An aspartate on a helix of chicken protein S100-A11 places a negative charge amid a run of alanine, leucine and valine side chains. This helix, with a neighbouring stretch rich in polar and charged residues, forms the site addressed here by a nanobody. All structures and outcomes are computed, and none has been checked by experiment.

The target sequence is: MSKVSPTETERCIESLLAVFQRYAGREGDNLKLSKKEFRTFMNTELASFTKNQKDPAVVDRMMKRLDINSDGQLDFQEFLNLIGGIAVACHDALLVQPPHP

The starting nanobody is: DVQLVESGGGLVQPGGSLRLSCAASGFTIEDNNMGWFRQAPGKEREFIGAIFRPFGFTYYADSEQGRFTISRDNSKNTLYLQMNSLRPEDTAVYYCAKLPTSRNVRGRGREADYWGQGTLVTVSS

Residues are numbered sequentially along each chain, without an antibody numbering scheme. Mutations are always in the binder.

The first round combines F52L, P100W and S102Y. In CDR2, F52 rests against target A89, A93 and that aspartate, D92. In CDR3, P100 grazes target L95, and S102 hydrogen-bonds to target H91 and D92. The variant is predicted to bind more weakly than the start and is dropped. The model cannot place it reliably, so no contacts explain the loss.

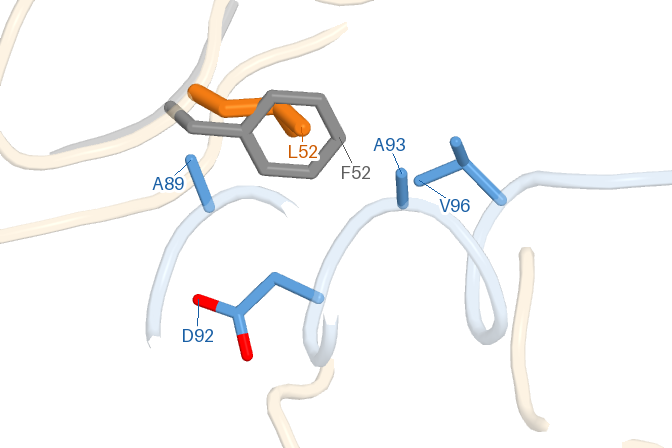
F52L is shown beside target A89, D92, A93 and V96, with the old side chain gray, the new one orange and the target's residues blue. Here and below, any dashes link polar atoms that lie close in one sampled model; the text follows the consensus of the predictions, so the two can differ.

The second round makes V105P, replacing a CDR3 valine that leans on target L95. Computed binding is essentially unchanged, and the starting design stays. Proline only brushes L95, while binder R53 gains a salt bridge to target D92 and binder Y59 loses its hydrogen bond to target Q97. These shifts may offset one another.

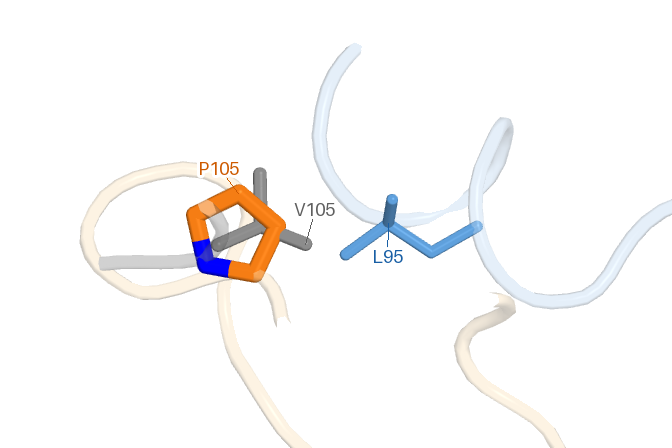
V105P is shown next to target L95.

F52R then puts a positive charge in place of the ring lying over target A89, D92 and A93. The predicted effect is neutral, and the mutation is not kept. Arginine skims the two alanines and forms no salt bridge with D92. New framework contacts with target P99 and P101 may compensate for the lost packing.

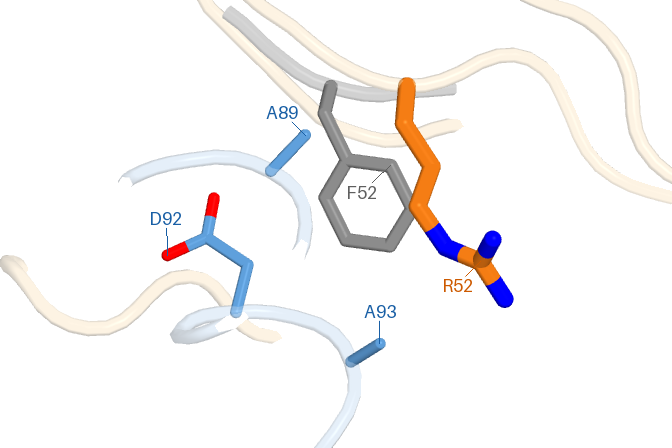
F52R is shown with target A89, D92 and A93.

The fourth round pairs P54A with F57I in CDR2. P54 makes only glancing contact with target R65, whereas F57 lies against target F49, Q53, M62, I86 and A89. Computed binding goes up, and this becomes the best design so far. A54 settles on target G85, and I57 keeps the hydrophobic contacts with F49, I86 and A89. Binder F55 gains contacts with target R61 and N81, and binder E64 forms a salt bridge with target K54. A glycine leaves room on a helix face, which plausibly suits alanine's methyl group, although this round alone cannot divide the credit.

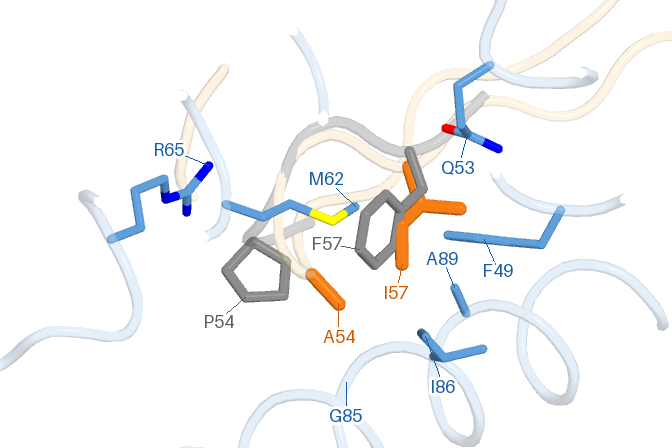
F57I and P54A are shown among target F49, Q53, M62, R65, G85, I86 and A89.

On that background, F52G removes the ring covering target A89, D92 and A93, while S102T adds a methyl group to the serine bonded to target H91 and D92. The pair is expected to hurt and is set aside. G52 has no lasting contact with the target. T102 reaches target L95 and keeps the backbone hydrogen bond to D92, but the side-chain bonds are gone. Either the uncovered helix or those missing bonds could account for the decline.

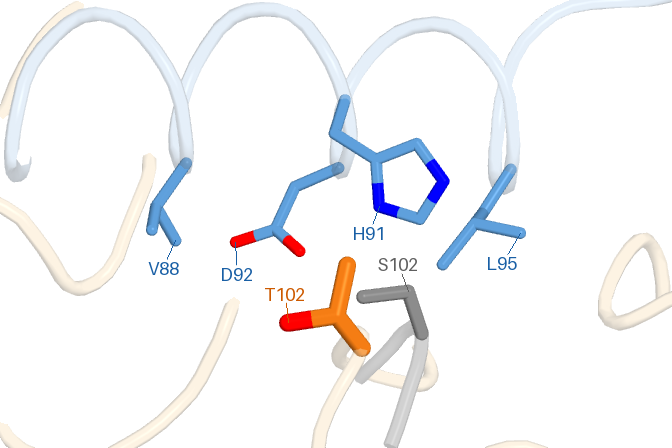
S102T is shown with target V88, H91, D92 and L95.

The sixth round tries F52L with I57F, changing the residue over target A89, D92 and A93 and the one against target F49, I86 and A89. By the model, the variant is about as likely to bind as the best design so far, which stands. L52 preserves the phenylalanine's contacts and adds target V96, and F57 extends to target Q53, V58 and M62. Binder A54, however, leaves target G85. Leucine seems an adequate hydrophobic substitute at position 52, which casts suspicion on its companions in the first round.

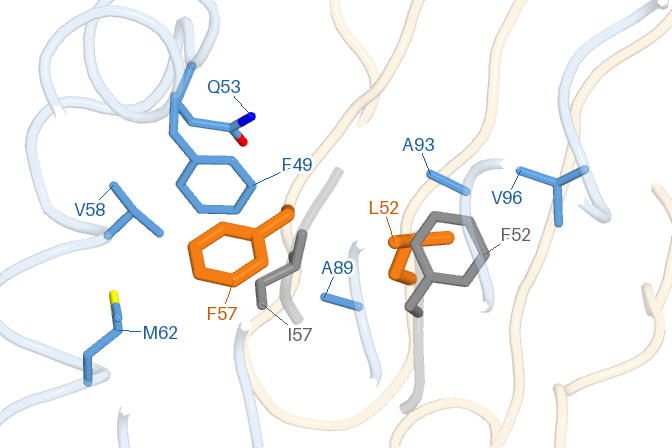
I57F and F52L are shown with target F49, Q53, V58, M62, A89, A93 and V96.

Next come F52K and T101N, at the phenylalanine over target A89, D92 and A93 and at a CDR3 threonine that just reaches target D92 and L95. Computed binding goes down, and neither is retained. No dependable arrangement of the complex emerges. Burying a lysine against alanines could be costly, but arginine is tolerated there, so charge alone is not a sufficient explanation and T101N may contribute.

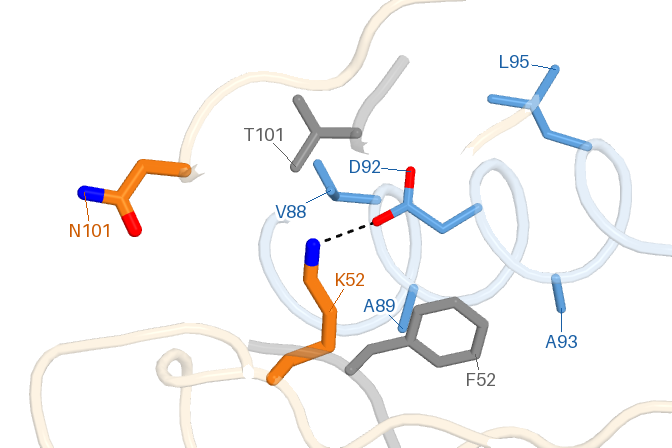
F52K and T101N are shown near target V88, A89, D92, A93 and L95.

The eighth round makes I57F alone, where isoleucine contacts target F49, I86 and A89. Predicted binding holds level, so I57 remains. The ring additionally touches target Q53, M62 and G85, but the wider footprint brings no evident benefit. Because this variant differs from the start only by P54A, the alanine probably supplies most of the fourth round's gain.

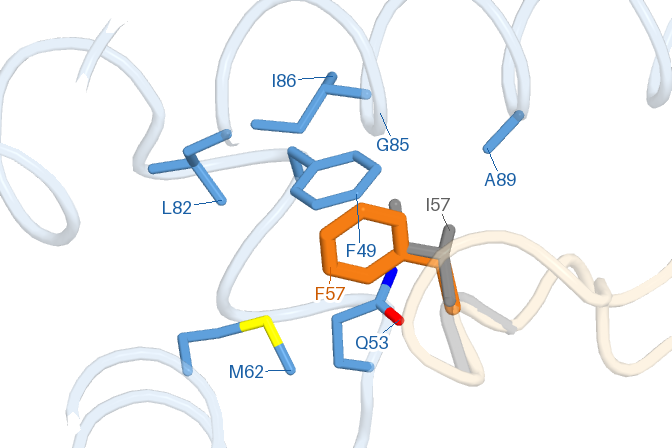
I57F is shown among target F49, Q53, M62, L82, G85, I86 and A89.

R53A and R106Y replace two binder arginines. R53 lies at the fringe of target R65, V88 and D92, and R106 has no stable partner. The predicted effect is slightly negative, and both arginines stay. A53 only grazes R65, Y106 finds no partner either, and binder F55 loses its backbone hydrogen bond to target R61. The contacts give no firm reason for so small a change.

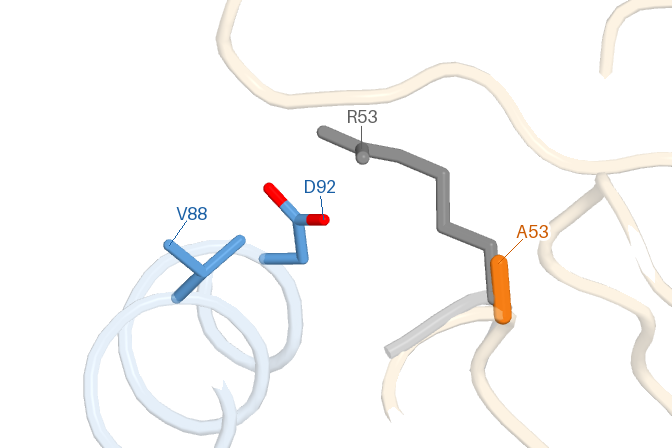
R53A is shown with target V88 and D92.

The tenth round tests S102T by itself, at the serine that hydrogen-bonds to target H91 and D92. The variant is predicted to bind more tightly and is carried forward. Threonine retains the serine's hydrogen bonds and adds packing against target L95, while binder R53 forms a salt bridge with D92. A hydroxyl beside a methyl group appears to match this meeting of polar and hydrophobic surface. The result also points to F52G as the liability in the fifth round, since the two variants differ only there.

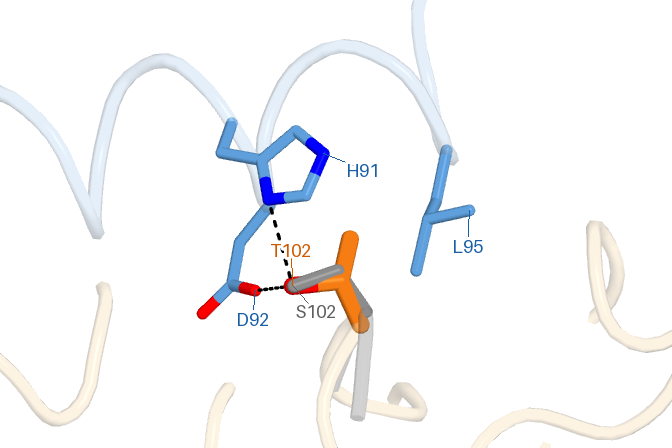
S102T is shown beside target H91, D92 and L95.

R53A, I57L and T102S follow together. R53 pairs with target D92, I57 sits against target F49, I86 and A89, and T102 engages target H91, D92 and L95. By the model this variant is less likely to bind, and it is discarded. The salt bridge disappears, and S102 no longer reaches L95, although L57 adds target Q53 and M62. Undoing the threonine probably explains part of the loss, but the share of each mutation is unresolved.

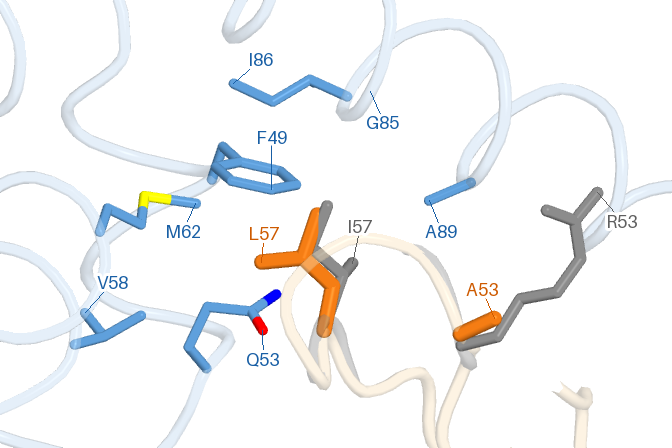
I57L and R53A are shown with target F49, Q53, V58, M62, G85, I86 and A89.

The twelfth round introduces T58R, L99I and E111Y. In CDR2, T58 hydrogen-bonds to target Q53. In CDR3, L99 now scarcely reaches target V96, and E111 has no persistent contact. The predicted effect is positive, and all three enter the best design so far. R58 keeps the backbone hydrogen bond to Q53 and forms a salt bridge with target D55, though it also approaches the like charge of target R61. I99 and Y111 both press against V96, while binder R53 loses its bridge to target D92. The new charge pair and the fuller enclosure of the valine are both plausible causes, and they cannot be separated here.

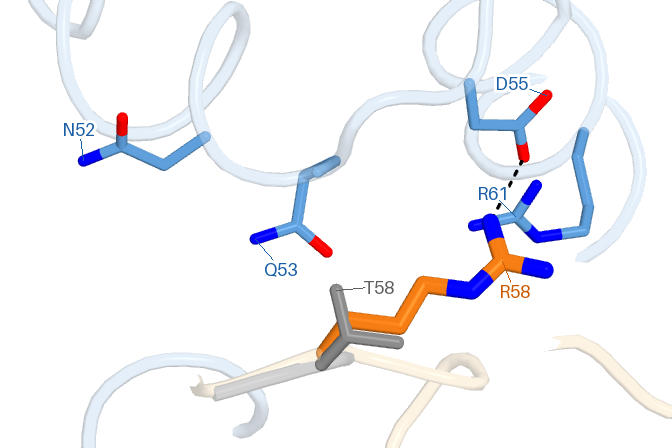
T58R is shown with target N52, Q53, D55 and R61.

T101I and Y111Q then alter a threonine resting on target D92 and the tyrosine against target V96. Computed binding falls, and the pair is rejected. I101 still touches D92, whereas Q111 trades packing on V96 for a hydrogen bond to its backbone. Binder Y59 also loses its V96 contact and its hydrogen bond to target Q97. The valine may be better served by hydrophobic cover, although placing isoleucine beside an aspartate could also carry a cost.

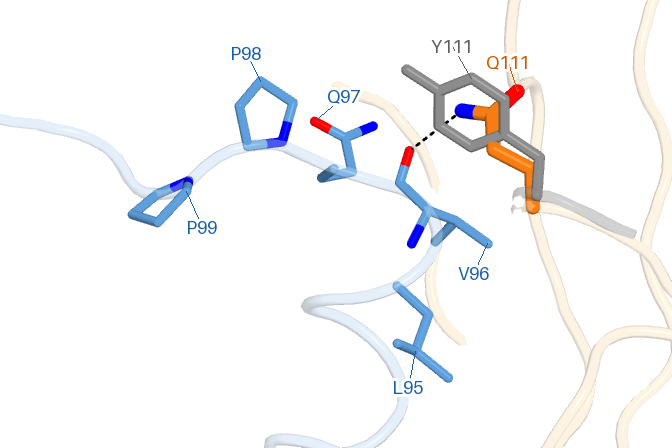
Y111Q is shown alongside target L95, V96, Q97, P98 and P99.

The fourteenth round applies I57F to the current background, where isoleucine still meets target F49, I86 and A89. The variant is predicted to bind more weakly, so I57 is kept. The ring again spreads to target Q53, M62 and G85, but the adjacent binder R58 loses its packing on Q53 and gains hydrogen bonds to the target backbone. Binder F55 also leaves target L82. Since the same mutation is neutral in the earlier design carrying T58, phenylalanine and arginine may compete for space around Q53.

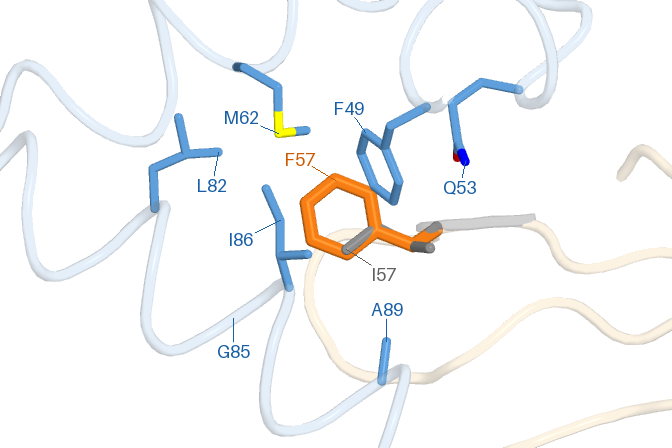
I57F is shown against target F49, Q53, M62, L82, G85, I86 and A89.

G56Q adds a side chain to a CDR2 glycine in faint contact with target Q53, R61 and R65. It is expected neither to help nor to hurt, and is not adopted. Glutamine merely brushes Q53 and R61, apparently finding no partner for its amide.

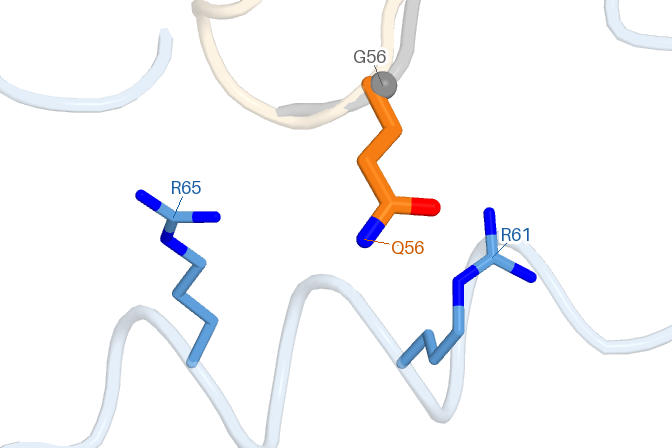
G56Q is shown near target R61 and R65.

The best design overall is that of the twelfth round, carrying P54A, F57I, T58R, L99I, S102T and E111Y. It is predicted to bind far better than the start, although its modelled interface is only moderately certain.

Its sequence is: DVQLVESGGGLVQPGGSLRLSCAASGFTIEDNNMGWFRQAPGKEREFIGAIFRAFGIRYYADSEQGRFTISRDNSKNTLYLQMNSLRPEDTAVYYCAKIPTTRNVRGRGRYADYWGQGTLVTVSS

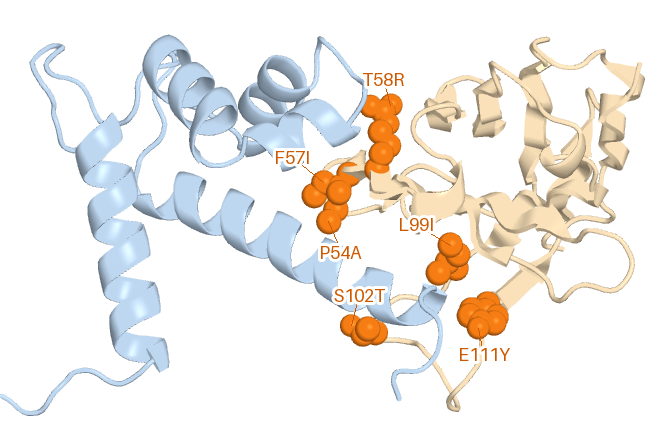
The whole final complex is shown with the target pale blue, the binder pale orange and the side chains that differ from the start as orange spheres.

The predictions favor a binder whose CDR2 covers the target's hydrophobic helix surface. That means phenylalanine or leucine at position 52 over target A89 and A93, alanine at 54 against target G85, the unvaried F55 near target L66 and L82, and isoleucine at 57 against target F49 and I86. In CDR3, they favor threonine at 102, which bonds to target H91 and D92 while touching L95. Arginine at 58 facing target D55, with isoleucine at 99 and tyrosine at 111 around target V96, is favored as a set. At the rim, binder E30 and E64 pair with target R65 and K54, though neither is tested. The predictions argue against glycine at 52, phenylalanine at 57 once R58 is present, and the combination of isoleucine at 101 with glutamine at 111, and they offer no reward for a positive charge at 52 despite the nearby aspartate.